Mutating a nanobody against a bacterial toxin

Our target is a bacterial toxin, with this sequence: MSEKSLIFTDYLKYRAQLRGFDLDLIEKIIRYSPERYIDSESYRFVVIGDHANKLVMIPYEETENTITPVTIHATTRQQIKFRLTTGRLSHE

Our starting nanobody, numbered straight along the chain, is: QVQLVESGGGLVQPGGSLRLSCAASGFTFDDYAMNWVRQPPGKGLEWVSDIEPLSGSATYVDSVEGRFTIIRDNDKKMVYLQMTSLKTEDTAVYYCAKDNPKSSKPPFEHEGQGTQVTVSS

A model of the two together, with the target as the first chain:
């Protein structure tokens, strides 16, 4: 499958700058992290990855040709487990 | 409907303290970073602080760091701003704001009337 174009919005750039996240590392997480879920309320894809010393959650939207990260949040394993057990996040 | 209702403002002398509250409804509160922004007299909106929905990690504009503390309570859907060592420069209308990832501008989706903080001798 050909790689989709990654679109960084002004909002995501603002958020990354605010919290010290590196856009290149965000791209690596989105493209290559094996830990992925679907959010049962927004129906967005969610990828989990390590950004240096921080675990991050990145919801993203996907079209035929593009991937658009919506935001990035630092998270914890406890918060991910909670969302999995309540059904908020589910595997593919 | 997103609703954000600010309260707790007032008149206080320099060096004083206030605690602002923001009651949120109409959205999945724990999905969004929450912000305090302020509008000093005759000026535009100025970002003050945010707090992560999951980790609870907070950031602050340099001028308030060490003096202000942002707190969230996801169970009660509340955001607070504990302000101490207030200065006249902190005089403003304070708004809480939900992040809006779809906005082309910084995340100032404030719906409330705000709460006035006046720091004066």
């Amino acid at each position: 499958m050909s790689e989709k174009s990654l679109i960084f919005t002004d909002y995501l750039k603002y958020r990354a700058q605010l919290r010290g996240f590196d856009l290149d590392l965000i791209e690596k997480i989105i493209r290559y992290s094996p830990e992925r879920y679907i959010d049962s309320e927004s129906y967005r894809f969610v990828v989990i990855g390590d950004h240096a010393n921080k675990l991050v959650m990145i919801p993203y939207e996907e079209t035929e040709n593009t991937i658009t990260p919506v935001t990035i949040h630092a998270t914890t394993r406890q918060q991910i487990k909670f969302r999995l057990t309540t059904g908020r996040l589910s595997h593919e | 409907q997103v609703q954000l209702v600010e309260s707790g403002g007032g008149l206080v002398q320099p060096g004083g303290s206030l605690r602002l509250s923001c009651a949120a409804s109409g959205f999945t509160f724990d999905d969004y970073a929450m912000n305090w922004v302020r509008q000093p007299p005759g000026k535009g909106l100025e970002w003050v602080s945010d707090i992560e929905p999951l980790s609870g990690s907070a950031t602050y504009v340099d001028s308030v760091e060490g003096r202000f503390t942002i707190i969230r309570d996801n169970d009660k859907k509340m955001v607070y701003l504990q302000m101490t060592s207030l200065k006249t420069e902190d005089t403003a209308v304070y708004y809480c704001a939900k992040d809006n990832p779809k906005s082309s501008k910084p995340p100032f989706e404030h719906e409330g009337q705000g709460t006035q903080v006046t720091v004066s001798s």

Every structure and every change in binding we discuss is predicted, not measured.

We begin with P to L at position 53 of the nanobody, where the proline rests against the toxin's H73. This variant scores below the starting design. It cannot be placed on the toxin with confidence, so we can only infer that the compact, rigid ring suits this spot better than a longer, flexible leucine.

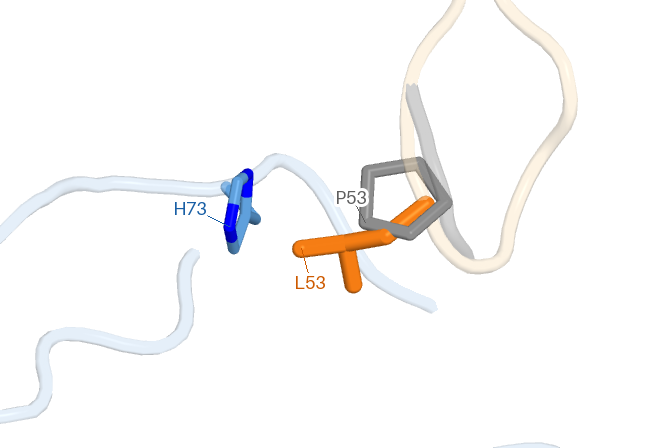
P to L at position 53, overlaid on the earlier pose, with the old side chain gray, the new one orange and the toxin's H73 blue. The close-ups each come from a single predicted structure, whose polar contacts are dashed; the discussion ignores those that don't recur across predictions.

Next comes K to Y at position 102. The lysine sits near the toxin's R44, one positive charge beside another. The variant scores far below the starting design and has no dependable binding geometry. Removing a repulsion ought to help, so the contacts do not explain this result.

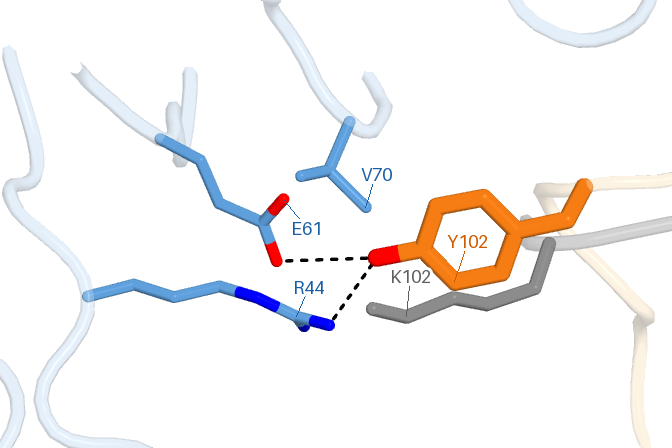
K to Y at position 102, with the toxin's R44, E61 and V70.

Now take L to T at position 54, where the leucine nestles against the toxin's M57, T75 and Q79. This scores far below the start, with no reliable placement. Threonine is shorter and more polar, and probably cannot cover the same surface, particularly the greasy methionine.

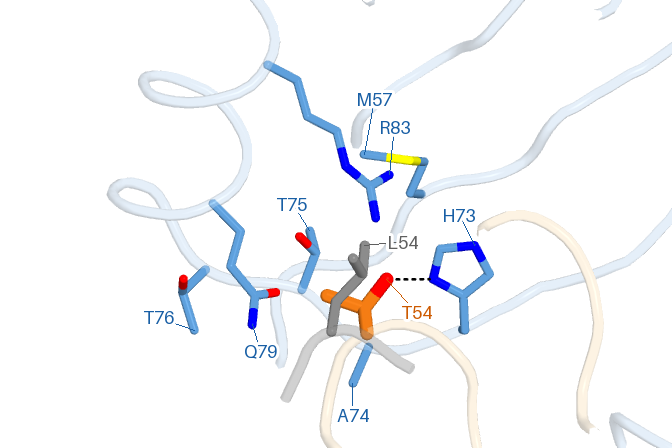
L to T at position 54, among toxin residues including M57, T75 and Q79.

With P to V at position 101, we change a residue that lies against the toxin's Y11 and V70. The result scores far below the starting design, and its contacts are uncertain. Perhaps valine gives up proline's backbone constraint without adding enough surface to compensate.

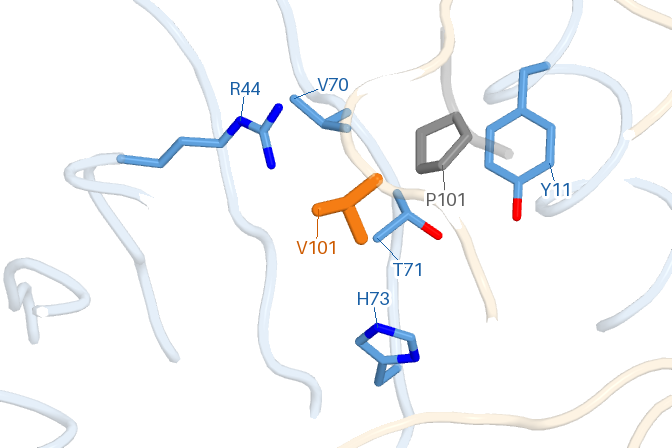
P to V at position 101, near the toxin's Y11, V70 and T71.

The next variant carries two mutations, T to M at position 59 and S to F at position 103. The threonine leans on the toxin's R19, while the serine only grazes its Y11. Together they score far below the start. No convincing complex emerges. Either larger side chain could crowd its surroundings, and this pair alone cannot tell us which matters.

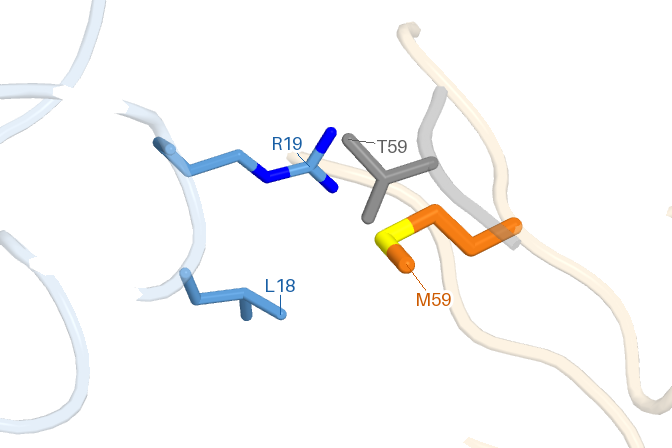
T to M at position 59, with the toxin's L18 and R19.

Here is another pair, L to D at position 54 and S to T at position 104. The leucine touches the toxin's M57, T75 and Q79, and the serine just brushes its D10. Against the starting design, the variant scores far below, without a settled position on the toxin. Burying a charge beside methionine would plausibly be costly, though the second mutation may contribute.

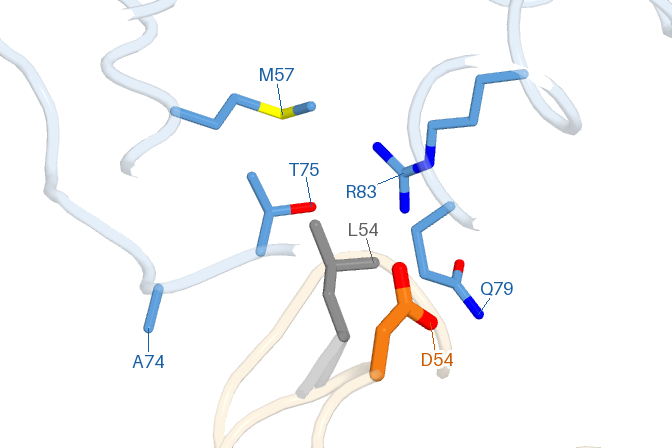
L to D at position 54, overlaid on the earlier pose near the toxin's M57, T75 and Q79.

Consider L to I at position 54 with T to A at position 59. On the toxin, the old residues meet the M57 patch and R19, respectively. This variant scores below the start, and its docking is uncertain. Isoleucine keeps the greasy character but branches differently, and alanine offers less surface, so either might loosen the fit.

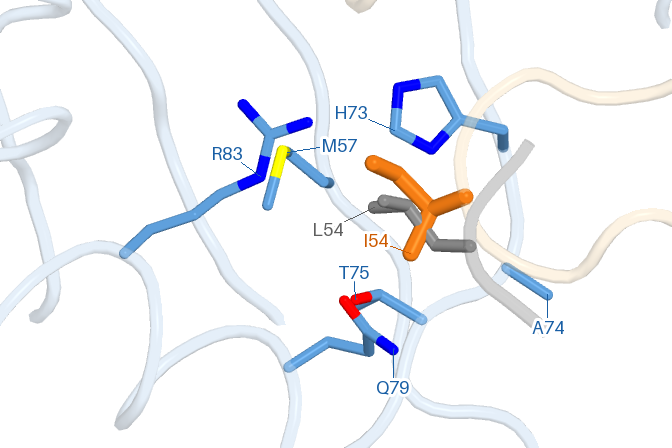
L to I at position 54, beside the toxin's M57, T75 and Q79.

We move to I to E at position 51 and E to Q at position 52. The isoleucine hardly reaches the toxin's R19. The glutamate lies against that arginine, forms salt bridges with both it and R15, and hydrogen bonds to the toxin's H73. The pair scores far below the starting design, leaving no trustworthy contacts to inspect. An acid moved one position along probably cannot reach the same partners, and replacing the isoleucine may also disturb the nanobody's fold.

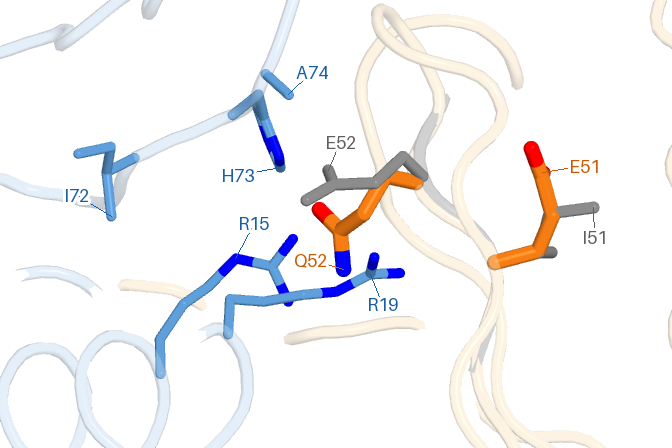
I to E at position 51 and E to Q at position 52, overlaid on the earlier pose with the toxin's R15, R19 and H73.

What about E to Y at position 52, on its own? The glutamate's partners are again the toxin's R15, R19 and H73. Tyrosine scores far below the start and yields no clear binding mode. An aromatic ring can stack with arginine, but here that seems a poor substitute for a negative charge.

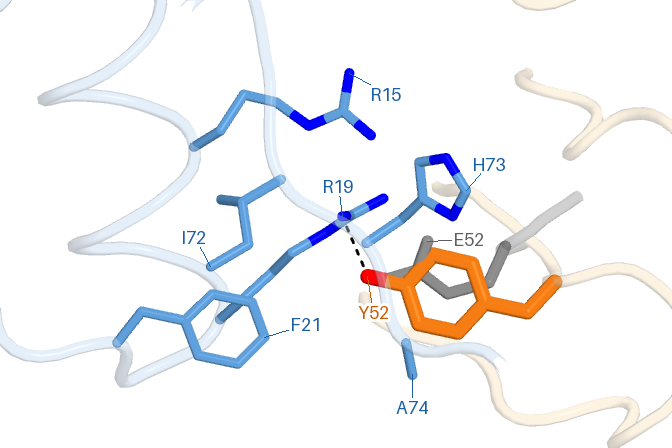
E to Y at position 52, among toxin residues including R15, R19 and H73.

Next is N to P at position 100, where the asparagine makes only glancing contact with the toxin's Y11. It scores below the starting design, with its placement in doubt. So faint a contact explains little, but proline restricts the backbone and may reshape the loop.

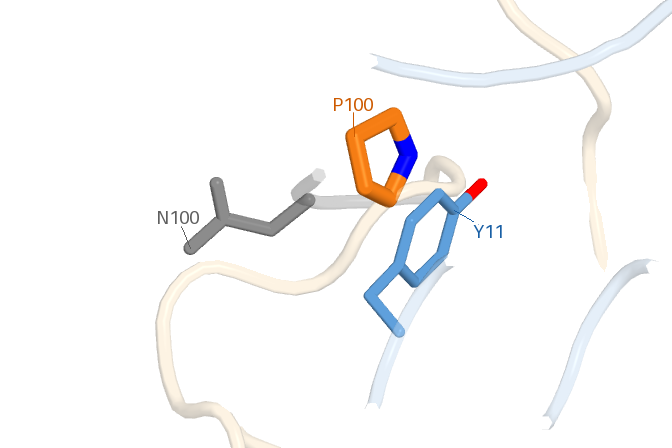
N to P at position 100, overlaid on the earlier pose beside the toxin's Y11.

The mutation D to P at position 50 replaces an aspartate that forms salt bridges with the toxin's R15 and R19. This one scores far below the start, and the complex is poorly defined. Proline removes the charge and also fits badly in a beta strand, so both effects may be at work.

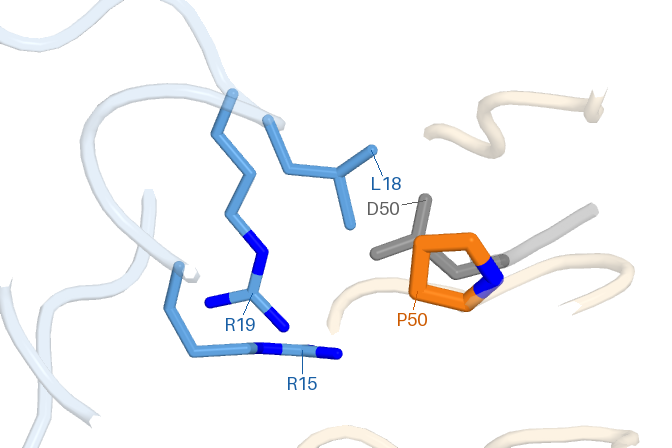
D to P at position 50, with the toxin's R15, L18 and R19.

Now consider D to E at position 31. The aspartate forms salt bridges with the toxin's R83 and R88 and a backbone hydrogen bond with its H73, while sitting close to its acidic D39 and E41. The variant scores far below the starting design and cannot be positioned reliably. Since the charge is unchanged, length is the likely issue: one extra carbon could misalign the salt bridges or push the acid toward like charges.

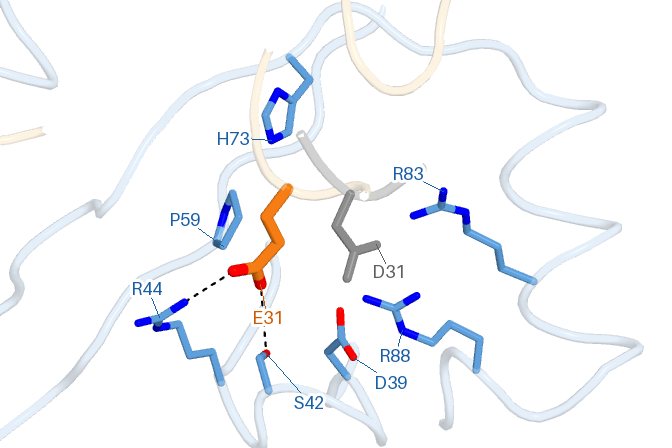
D to E at position 31, near the toxin's D39, H73, R83 and R88.

Our next pair is P to W at position 101 and P to F at position 107. The first proline touches the toxin's Y11 and V70, and the second its Y11 and Y14. This variant scores above the start and becomes the best design so far, so both mutations carry forward. The nanobody's W101 keeps its partners and adds the toxin's T71, while F107 keeps its own and adds the toxin's D10. Broad rings probably cover the surface around Y11 more fully, although we cannot divide the credit between them.

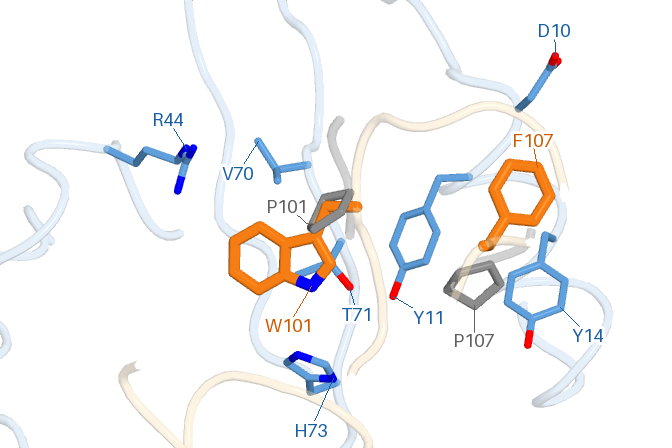
P to W at position 101 and P to F at position 107, with the toxin's D10, Y11, Y14, V70 and T71.

On that background comes D to L at position 99. The aspartate sits against the toxin's Y11, hydrogen bonds to it, and forms a salt bridge with the toxin's R15. Leucine scores far below the best design so far, with no credible arrangement on the target. It can make neither polar interaction, which is the likely cost.

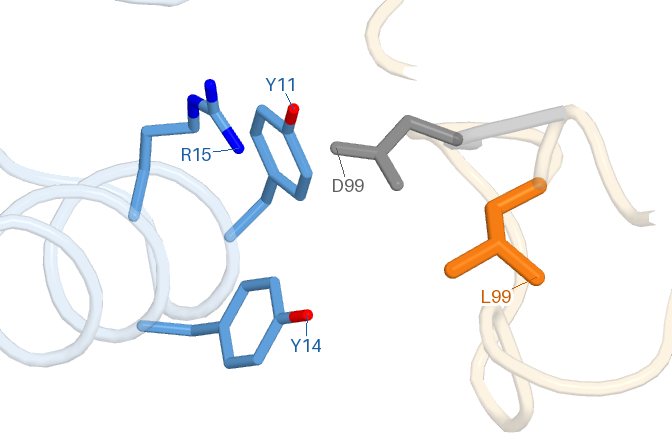
D to L at position 99, overlaid on the earlier pose with the toxin's Y11, Y14 and R15.

Then we have E to R at position 52, replacing the glutamate that engages the toxin's R15, R19 and H73. The variant scores far below the best design so far. Its contacts are unresolved, but a positive charge facing two arginines should be repelled. Like glutamine and tyrosine, arginine lacks the acid this site appears to need.

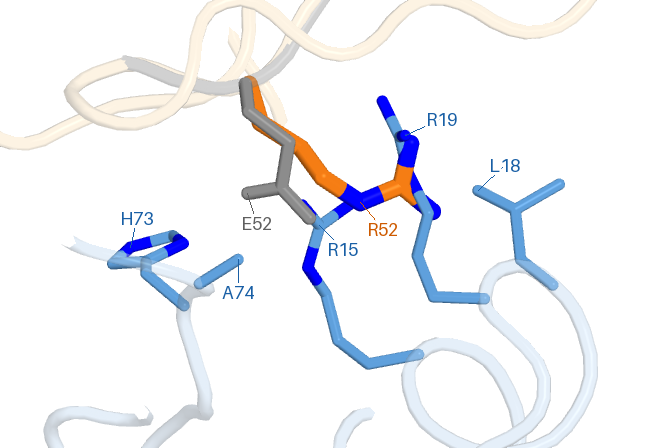
E to R at position 52, overlaid on the earlier pose near the toxin's R15, R19 and H73.

Take N to R at position 35 together with D to Y at position 99. The asparagine has no consistent contact with the toxin, whereas the aspartate holds its Y11 and R15. This combination scores far below the best design so far and finds no definite placement. Losing an acid while adding a base may be unfavorable near R15, and either bulky newcomer could cause crowding.

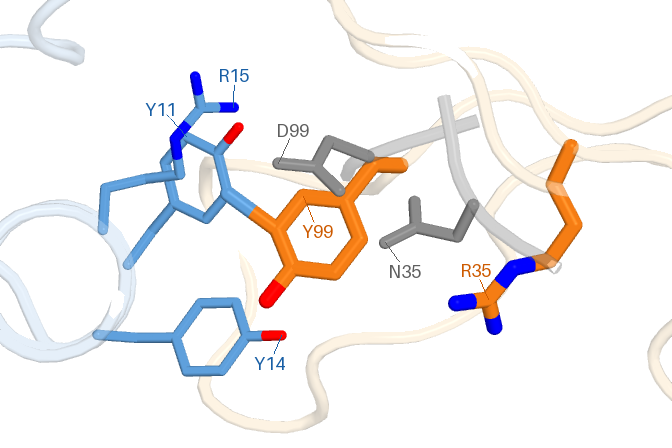
N to R at position 35 and D to Y at position 99, with the toxin's Y11, Y14 and R15.

Another variant combines E to Q at position 52 with W to L at position 101. The glutamate meets the toxin's R15, R19 and H73, and the tryptophan covers its Y11, V70 and T71. These mutations score far below the best design so far. Without a dependable structure, we can suspect both the missing charge and the smaller side chain, but cannot separate them.

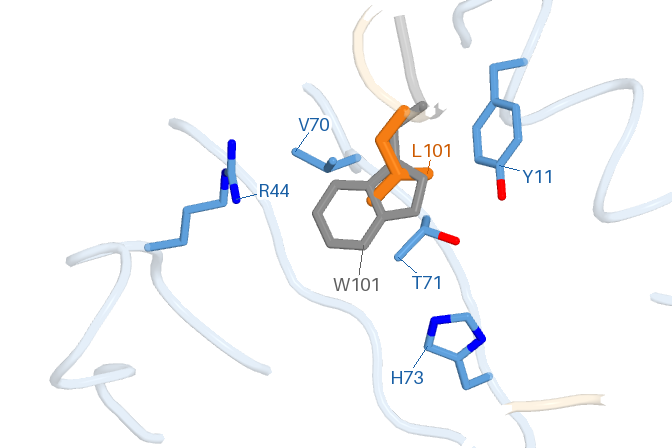
W to L at position 101, overlaid on the earlier pose near the toxin's Y11, V70 and T71.

Now we have N to M at position 35 and F to V at position 107. The asparagine has no regular partner on the toxin, while the phenylalanine lies along its D10, Y11 and Y14. The pair scores far below the best design so far, and how it would dock is unclear. Valine probably cannot span the surface the ring covers, though methionine might also upset the nanobody's own packing.

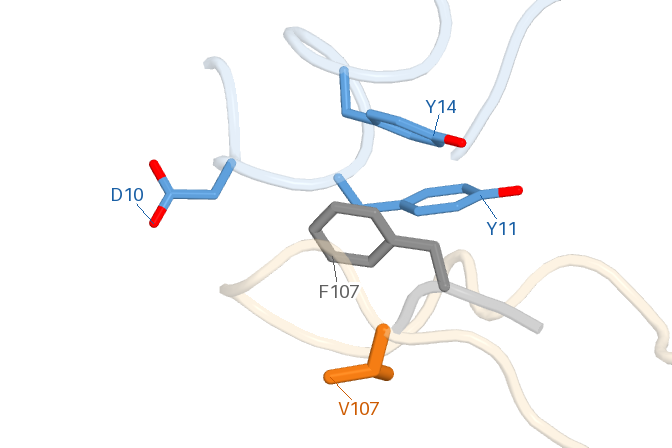
F to V at position 107, with the toxin's D10, Y11 and Y14.

We turn to T to M at position 59 by itself, where the threonine rests on the toxin's R19. This scores above the best design so far, and the mutation is kept. Methionine touches the same arginine, perhaps fitting more closely along its carbon chain. Meanwhile, the nanobody's D50 and D99 lose their salt bridges to the toxin's R15, so the contacts do not fully explain the gain. The result casts suspicion on S to F at position 103 in the earlier pairing, although the background has changed too.

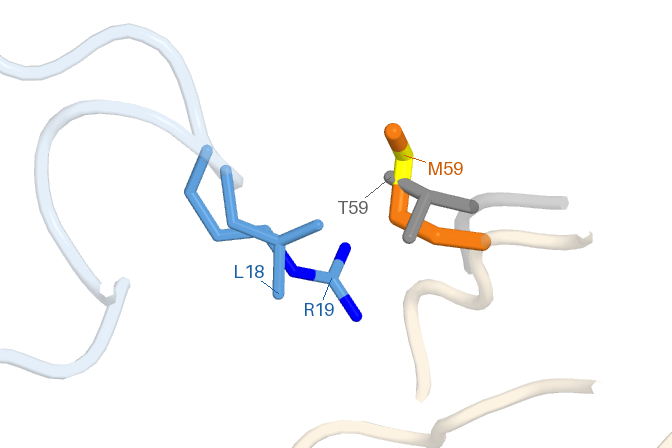
T to M at position 59, beside the toxin's L18 and R19.

The best design overall therefore carries T to M at position 59, P to W at position 101 and P to F at position 107. It scores far above the start in predicted binding, and its interface is modelled with moderate confidence.

Its sequence is: QVQLVESGGGLVQPGGSLRLSCAASGFTFDDYAMNWVRQPPGKGLEWVSDIEPLSGSAMYVDSVEGRFTIIRDNDKKMVYLQMTSLKTEDTAVYYCAKDNWKSSKPFFEHEGQGTQVTVSS

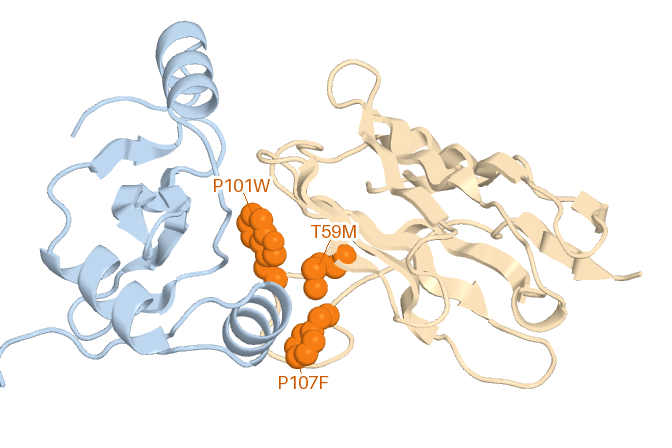
The whole final complex, with the toxin pale blue, the nanobody pale orange and the side chains that differ from the start as orange spheres.

So what does this toxin want from a binder? The predictions favor acids facing its arginines. In the final model, the nanobody's E52 pairs with the toxin's R15 and R19, its D50 with R19, and its D30 and D31 with R83 and R88. The nanobody's D99 hydrogen bonds to the toxin's Y11, while its T28 and S57, both untested, hydrogen bond to the toxin's E41 and R19, respectively.

Around those polar contacts, the predictions favor closely fitted nonpolar surface. That means the nanobody's aromatic W101 and F107, taken together, around the toxin's Y11, along with methionine at position 59 against the toxin's R19, proline at 53 against its H73, and leucine at 54 against its M57 and Q79.

On the nanobody, they argue against removing the acids at 50, 52 and 99, lengthening the one at 31, or putting a polar residue at 54. They also discourage proline at 100, tyrosine in place of K102 and, on evidence mostly from paired mutations, smaller branched side chains at 101 and 107.